The binder covers a stretch of the bacterial ribosomal silencing factor RsfS that runs from a hydrophobic loop, across the face and edge of a beta sheet, to a helical patch rich in tyrosine and leucine. It is an 84-residue minibinder that meets this surface mainly with its own strands.

Target sequence: MVLTARDKAEFFCRIADAKKVSDIVVLEVKGLTPIADYFVLGTCENALHIEAVAEEMELRAKHDLGIIVRRSGEARSNWVVLDADEVLVHLFNPDLRDYYDLETLWAAAPRSAWIEGALRAETFV

Starting binder: MEEIRRLLEELLRNPMGILGVDIKVEVNGEVYNVFLSLAKNPKGIKRGYVYIKDKGRVFILPLPPDVTWREIYREVVEKIREVQ

In silico complex, binder last:
């Protein structure tokens, strides 16, 4: 079975959830930008939390999926992006999650929230 | 680079948006195909992504309020050097 881009996004959501990341959201940006198919967004409490989550995602992606995740940004800057090709995982502290407000910027992208262990599609307001 | 200058100028004219351009950048004698994405959210906060197509690599660009197109170009060159 071939791992879909959505399956890859859910893989990262599960890790984020297990590591107590809050406000886990997936934006389907395919067709809106060439840089990825999905953005995964998550809020960590602080830089140490961001580092711990990023390290686990890198490790689990390599061991469980056989893929190398590349990091951009640093945890001490409170914003890290993990590049898994079709999926870009964005980890922020709360202040930078609000500051960049990717959800408003990407309002045209179909949005799903990670709730109770699954992605739940959220339609427009 | 004229494409980056125009892209930044367009971004600054609008209250918000996401803009992108494909550019070719030569670093150390090698030409790279890069997609540069710049965005400004409703609060006026800017950020960008550099997608180096030749290597399949994406980098984030924090864009300060007073960023110049020359600074953006330098960042693009720096990211290319990281993956050469």

Every structure and outcome in this series of variants is computed, so the rankings reflect predicted interfaces and not measured affinities.

## Trial 1: Position 57

What happens on changing the binder's arginine 57 to tryptophan? The modelled interface deteriorates sharply, and the starting design remains the current lead. Arg57 lies against the target's Arg70, so removing a like charge might seem helpful, yet the variant cannot be placed reliably on the target. The contacts do not explain why.

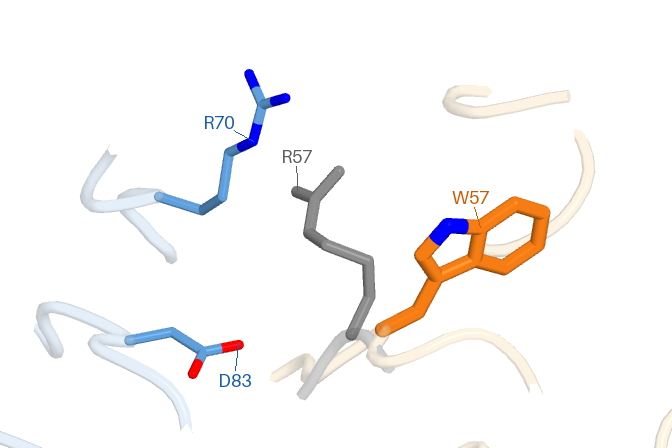
Arginine 57 to tryptophan is laid onto the earlier pose, with the old side chain gray, the new one orange, and the target's Arg70 and Asp83 blue. Only one of the repeated predictions is pictured each time, with dashes for its possible hydrogen bonds; the text goes by what most predictions agree on, which may be fewer bonds.

## Trial 2: Position 60

How does changing isoleucine 60 to arginine, in the binder's fourth strand, turn out? The variant is predicted to bind more tightly and becomes the current lead. Ile60 makes a backbone hydrogen bond to the target's Ser72 and rests against Ser72, Trp79 and Val81. Arginine gives up Val81 but reaches Gly73 and hydrogen-bonds to Ser77 and the backbone of Trp79. These bonds plausibly outweigh the lost packing, which includes that of binder Tyr49 on target Leu88.

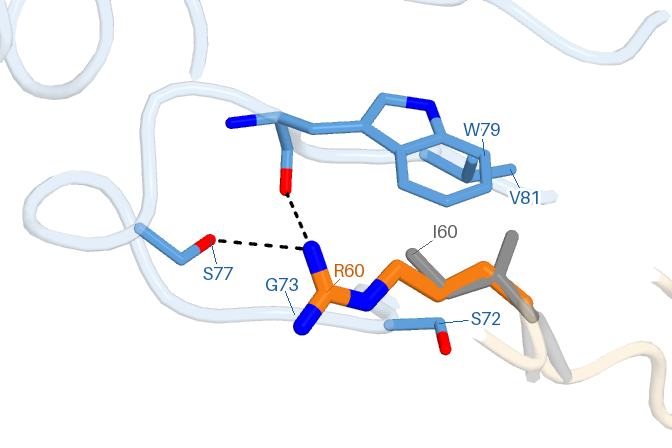
Isoleucine 60 to arginine is shown with the target's Ser72, Gly73, Ser77, Trp79 and Val81.

## Trial 3: Methionine at 60

What about changing the new arginine 60 to methionine? Predicted binding weakens, so arginine stays. Methionine is also long and flexible, and it regains the target's Val81, but it cannot supply arginine's hydrogen bonds to Ser77 and Trp79. That loss is the likely cost, and binder Val58 also stops packing against target Asp83.

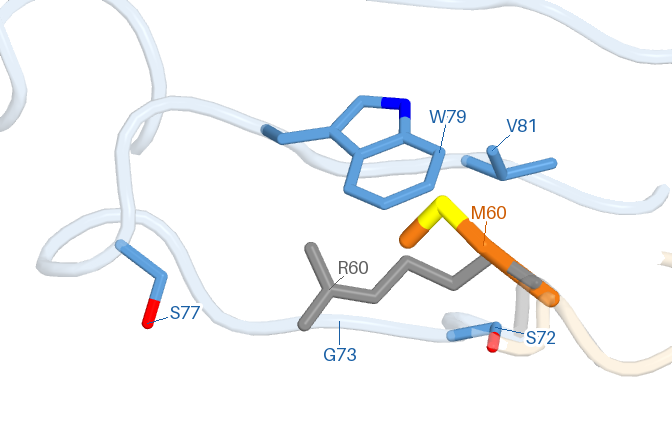
Arginine 60 to methionine appears beside the target's Ser72, Ser77, Trp79 and Val81.

## Trial 4: Positions 51, 60 and 62

What follows from changing tyrosine 51 to leucine, arginine 60 to tyrosine and proline 62 to phenylalanine? The design is predicted to bind much more weakly and is set aside. In the current lead, Tyr51 covers the target's Pro34 and Ile35, while Arg60 and Pro62 meet its Trp79. The variant has no dependable pose. Two new rings may crowd Trp79, but no single change can be blamed.

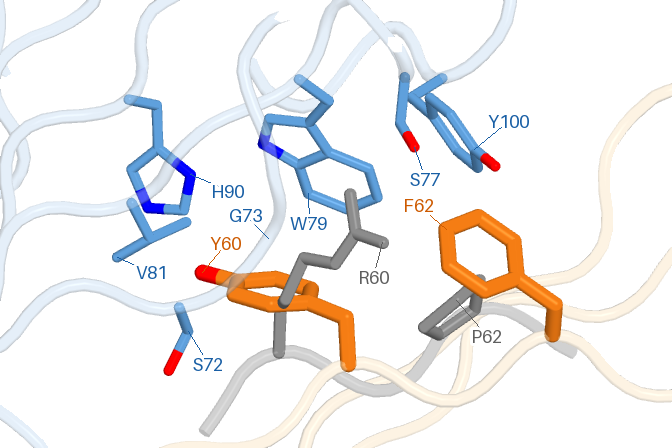
Arginine 60 to tyrosine and proline 62 to phenylalanine are drawn with target residues including Ser72, Trp79 and Tyr100.

## Trial 5: Position 39

Does changing alanine 39 to leucine help or hurt? The modelled interface deteriorates greatly, and alanine is kept. Ala39, in the binder's second strand, sits against the target's Leu105. With leucine, no convincing complex emerges, which suggests that the space suits a methyl group and cannot take the extra bulk.

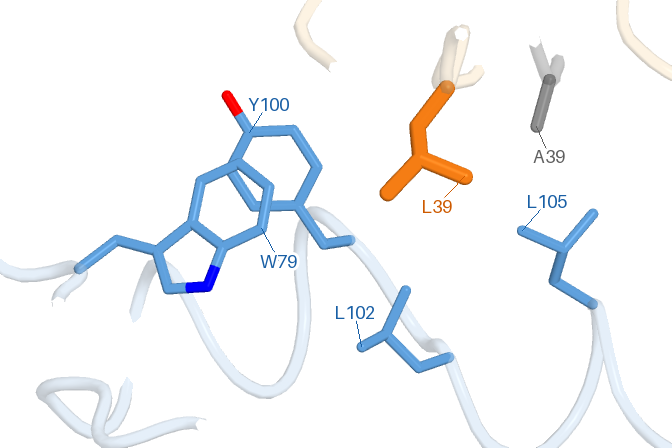
Alanine 39 to leucine is shown among the target's Trp79, Tyr100, Leu102 and Leu105.

## Trial 6: Positions 49, 60 and 62

How does the design respond to changing tyrosine 49 to isoleucine, arginine 60 to phenylalanine and proline 62 to tyrosine? Predicted binding is far weaker, and the current lead stands. Binder Tyr49, in the third strand, touches the target's Ile35 and Phe39 and hydrogen-bonds to its His90. Isoleucine cannot make that bond, and the other changes again put rings near target Trp79. Either could matter, but the new pose is too uncertain to tell.

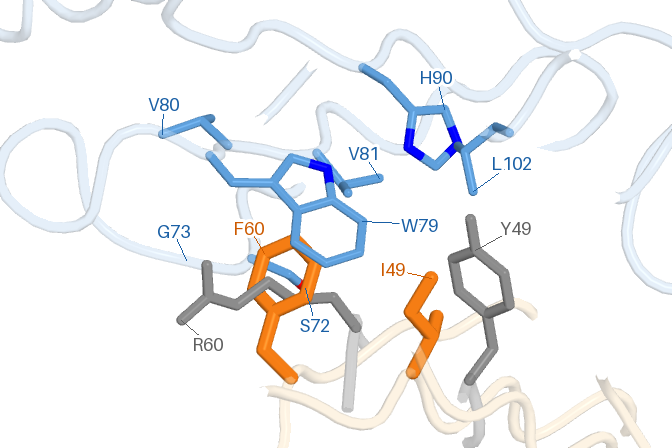
Arginine 60 to phenylalanine and tyrosine 49 to isoleucine appear with the target's Ser72, Trp79, Val81 and His90.

## Trial 7: Position 40

What does changing lysine 40 to isoleucine do? The variant is predicted to bind much more weakly and is dropped. Lys40, in the second strand, only grazes the target's Leu105, yet replacing it leaves no trustworthy pose. So faint a contact does not account for the result.

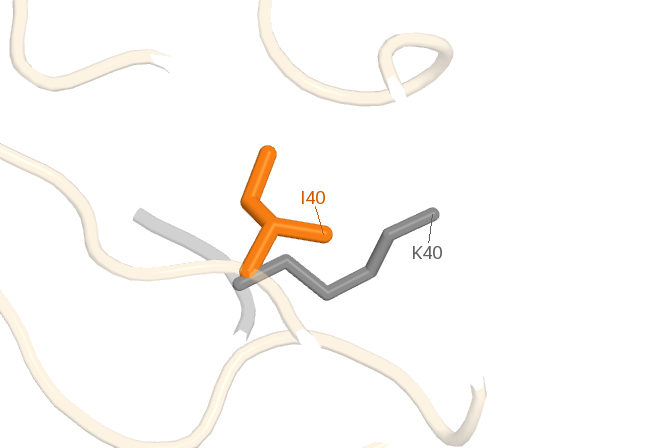
Lysine 40 to isoleucine is laid onto the earlier pose, with no target residue close enough to draw.

## Trial 8: Positions 35, 47 and 60

What comes of changing phenylalanine 35 to tyrosine, arginine 47 to serine and arginine 60 to valine? The modelled interface improves greatly, and all three changes pass into the current lead.

Binder Tyr35 covers the target's Pro34 and Ile35, as phenylalanine did. Ser47 keeps arginine's contacts with target Trp79 and Tyr100 but no longer reaches Leu102. Val60 retains the backbone bond to target Ser72 and lies against Ser72, Trp79 and Val81, without arginine's side-chain bonds. Replacing two long, charged residues near Trp79 may let the surfaces fit more comfortably, though the trial cannot apportion the credit.

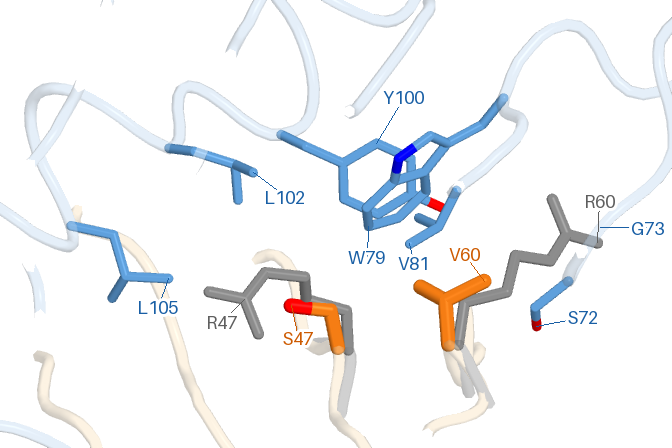
Arginine 60 to valine and arginine 47 to serine are shown with the target's Ser72, Trp79, Val81, Tyr100 and Leu102.

## Trial 9: Positions 51, 56 and 57

What is the effect of changing tyrosine 51 to glycine, glycine 56 to glutamate and arginine 57 to lysine? Binding is predicted to be much weaker, so none is kept. Gly51 has no side chain to cover the target's Ile35. Glu56 gains a backbone hydrogen bond to target Arg70 but brings its negative charge near Asp85, while Lys57 still leans on Arg70. Binder Ser47 and Val60 also lose packing on target Trp79 and Ser72, respectively. Lost packing and repulsion may both contribute.

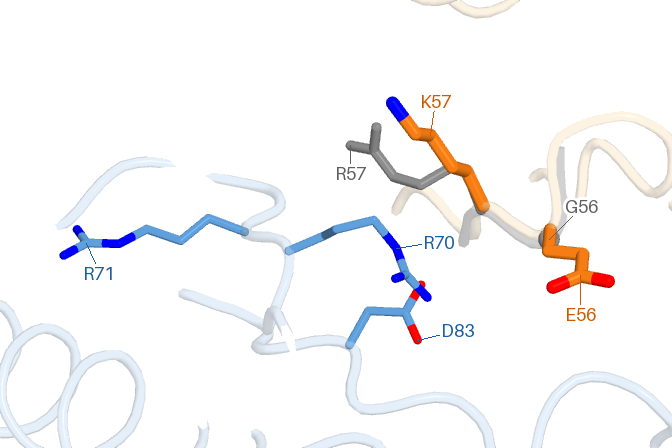
Arginine 57 to lysine and glycine 56 to glutamate are drawn near the target's Arg70, Arg71 and Asp83.

## Trial 10: Positions 14, 35 and 46

Where does changing asparagine 14 to glutamate, tyrosine 35 to phenylalanine and lysine 46 to leucine leave the design? Predicted binding is about the same, and the current lead is retained. Binder position 14 makes no lasting contact either way, and position 46 just brushes the target's Tyr100. Both rings at binder position 35 cover target Pro34 and Ile35, which suggests that the hydroxyl contributes little to the gain in trial 8.

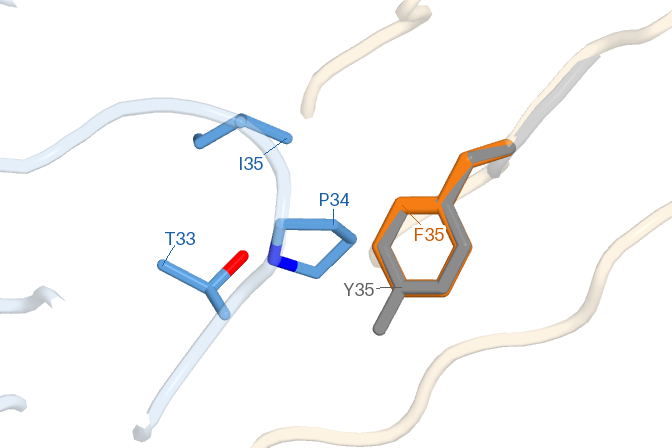
The binder's tyrosine 35 to phenylalanine change appears beside the target's Thr33, Pro34 and Ile35.

## Trial 11: Position 41

How does changing asparagine 41 to isoleucine play out? The modelled interface deteriorates severely, and asparagine stays. From the second strand, Asn41 hydrogen-bonds to the backbone of the target's Tyr99 and Tyr100, whereas nonpolar isoleucine merely skims Leu105. Binder Pro42, Lys43 and Ile45 also lose contacts with target Thr104, Asp98 and Tyr99, respectively. Although binder Lys46 picks up Tyr99 and Tyr100, the asparagine appears to be what holds this segment in place.

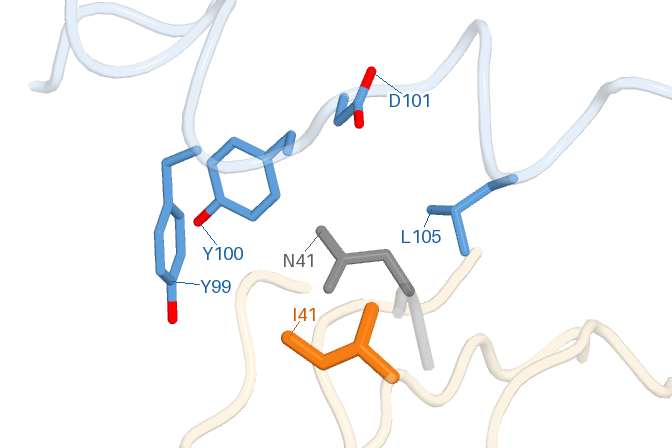
Asparagine 41 to isoleucine is shown with the target's Tyr99, Tyr100, Asp101 and Leu105.

## Trial 12: Positions 51, 58 and 60

What results from changing tyrosine 51 to glutamine, valine 58 to leucine and valine 60 to leucine? The modelled interface holds roughly level, and the changes are not carried forward. Gln51 hardly reaches the target's Ile35. Leu58 keeps target Ile35 and Leu88 but loses the packing and backbone bond with Asp83. Leu60 keeps target Trp79, Val81 and the backbone bond to Ser72. The leucines probably preserve enough hydrophobic contact to stand in for the valines.

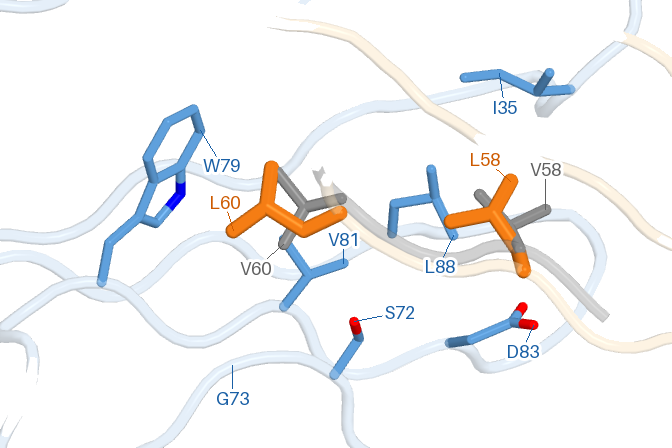
Valine 58 to leucine and valine 60 to leucine appear with the target's Ile35, Ser72, Trp79, Val81, Asp83 and Leu88.

## Trial 13: Positions 35, 41 and 59

What happens on changing tyrosine 35 to lysine, asparagine 41 to tryptophan and phenylalanine 59 to threonine? The variant is predicted to bind far more weakly and is discarded. It removes the rings that meet the target's Pro34, Ile35 and Ser72, along with the amide that bonds to the backbone of Tyr99 and Tyr100. No reliable pose remains. Trial 11 makes the loss of Asn41 a likely contributor.

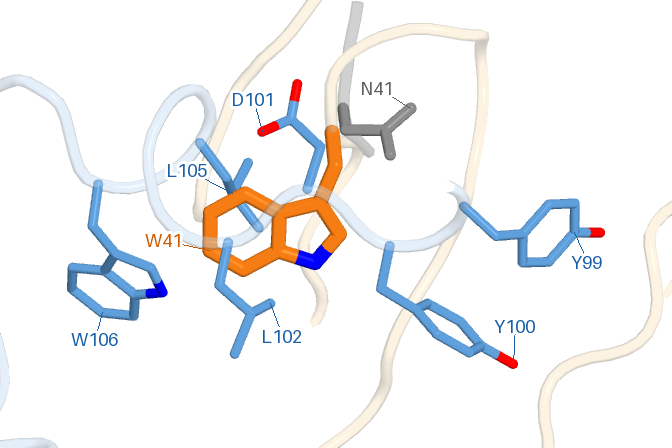
Asparagine 41 to tryptophan is laid onto the earlier pose near the target's Tyr99, Tyr100, Leu105 and Trp106.

## Trial 14: Position 43

Does changing lysine 43 to tyrosine help or hurt? The modelled interface deteriorates, so lysine is retained. From a binder loop, Lys43 hydrogen-bonds to the backbone of the target's Asp98, an acidic residue that also suits its charge. Tyrosine finds no stable partner, and the missing bond probably explains the decline.

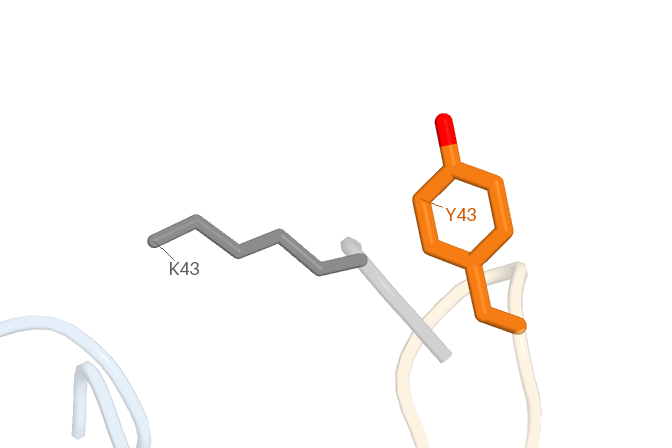
Lysine 43 to tyrosine is shown with the old binder laid onto the new pose and no target residue near enough to draw.

## Trial 15: Positions 18, 45 and 60

How does the design fare on changing isoleucine 18 to tyrosine, isoleucine 45 to phenylalanine and valine 60 to tyrosine? It is predicted to bind much more weakly, leaving the current lead in place. Tyr18, in the first strand, still meets the target's Leu105 and Trp106. Phe45 keeps target Tyr99 but loses Tyr100, and Tyr60 stops packing against target Ser72 while keeping the backbone bond. Binder Tyr49 gains target Leu88. The rings may fit poorly, though these modest shifts only partly explain so large a drop.

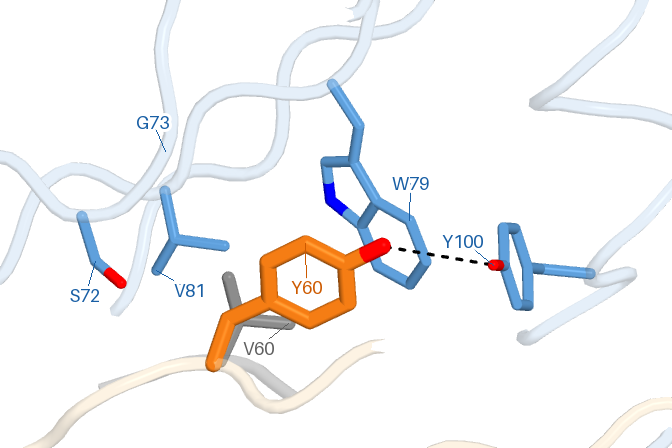
Valine 60 to tyrosine is drawn with the target's Ser72, Gly73, Trp79, Val81 and Tyr100.

## Trial 16: Positions 43, 45 and 46

What about changing lysine 43 to tyrosine, isoleucine 45 to valine and lysine 46 to tryptophan? The modelled interface deteriorates sharply, and none is adopted. Tyr43 loses the bond to the target's Asp98 and only grazes Asp101. Val45 still meets target Tyr99 and Tyr100, and Trp46, like lysine, scarcely reaches Tyr100. The drop exceeds that of Tyr43 alone, implying an added cost that the contacts do not reveal.

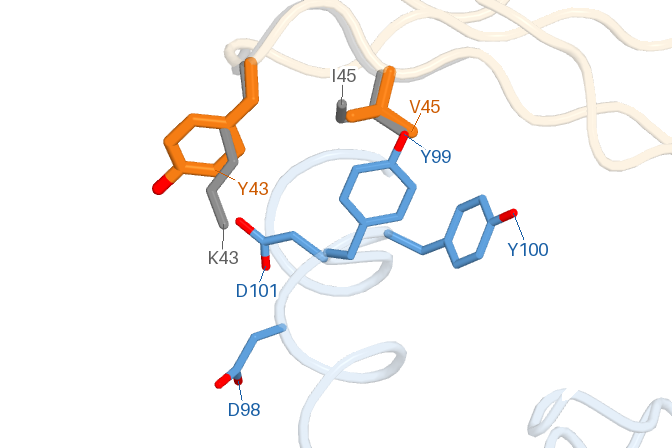
Isoleucine 45 to valine and lysine 43 to tyrosine appear beside the target's Asp98, Tyr99, Tyr100 and Asp101.

## Trial 17: Positions 16, 49 and 58

What follows from changing methionine 16 to serine, tyrosine 49 to methionine and valine 58 to phenylalanine? Predicted binding is weaker, and the current lead holds. Ser16 gives up faint contacts with the target's Thr104 and Leu105. Met49 covers target Ile35 and Phe39 without bonding to His90. Phe58 adds target Val81 but loses the backbone bond to Asp83, and binder Tyr51 slips off target Ile35. Since trial 12 tolerates similar losses at 51 and 58, the His90 bond is a reasonable but unproven suspect.

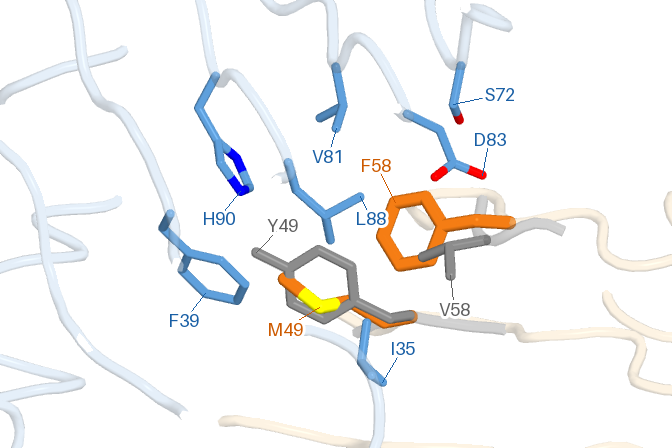
Valine 58 to phenylalanine and tyrosine 49 to methionine are shown with the target's Ile35, Phe39, Val81, Asp83 and His90.

## The design and its interface

The best design overall comes from trial 8 and is predicted to bind far more tightly than the start. It differs by phenylalanine 35 to tyrosine, arginine 47 to serine and isoleucine 60 to valine.

Final binder: MEEIRRLLEELLRNPMGILGVDIKVEVNGEVYNVYLSLAKNPKGIKSGYVYIKDKGRVFVLPLPPDVTWREIYREVVEKIREVQ

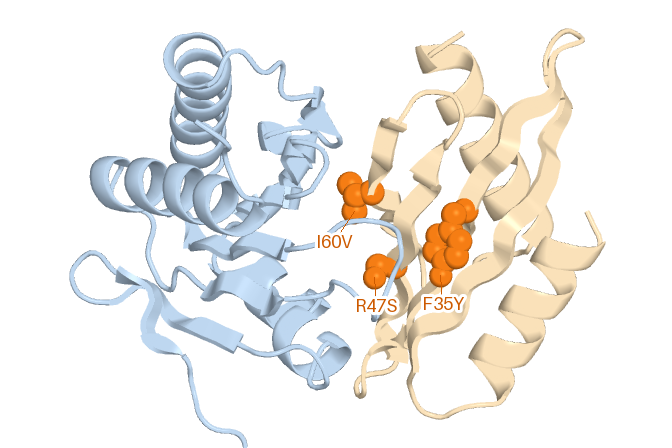
The whole final complex shows the target in pale blue and the binder in pale orange, with side chains that differ from the start as orange spheres.

Against the target's helical patch, the predictions favor hydrogen bonds to exposed backbone, supplied by binder Asn41 and Lys43. Around these, they favor a small Ala39 against target Leu105, with aliphatic Ile18 and Ile45 covering the nearby hydrophobic side chains.

Along the target's sheet, they favor binder positions 58 and 60 making backbone bonds to Asp83 and Ser72, with compact hydrophobic side chains such as valine. Leucines are tolerated in one combination. Arginine at 60 ranks above isoleucine and methionine while binder Arg47 is present, but the best design pairs Val60 with a small Ser47. Binder Tyr49 both packs and bonds to target His90, and either phenylalanine or tyrosine at binder position 35 covers the target's hydrophobic loop.

The predictions disfavor extra bulk at binder position 39, loss of the hydrogen bonds at 41 and 43, and every tested combination with an aromatic ring at 60. They also favor keeping the binder's Lys40 and Arg57 over the hydrophobic replacements tried, even though their contacts alone make them look dispensable.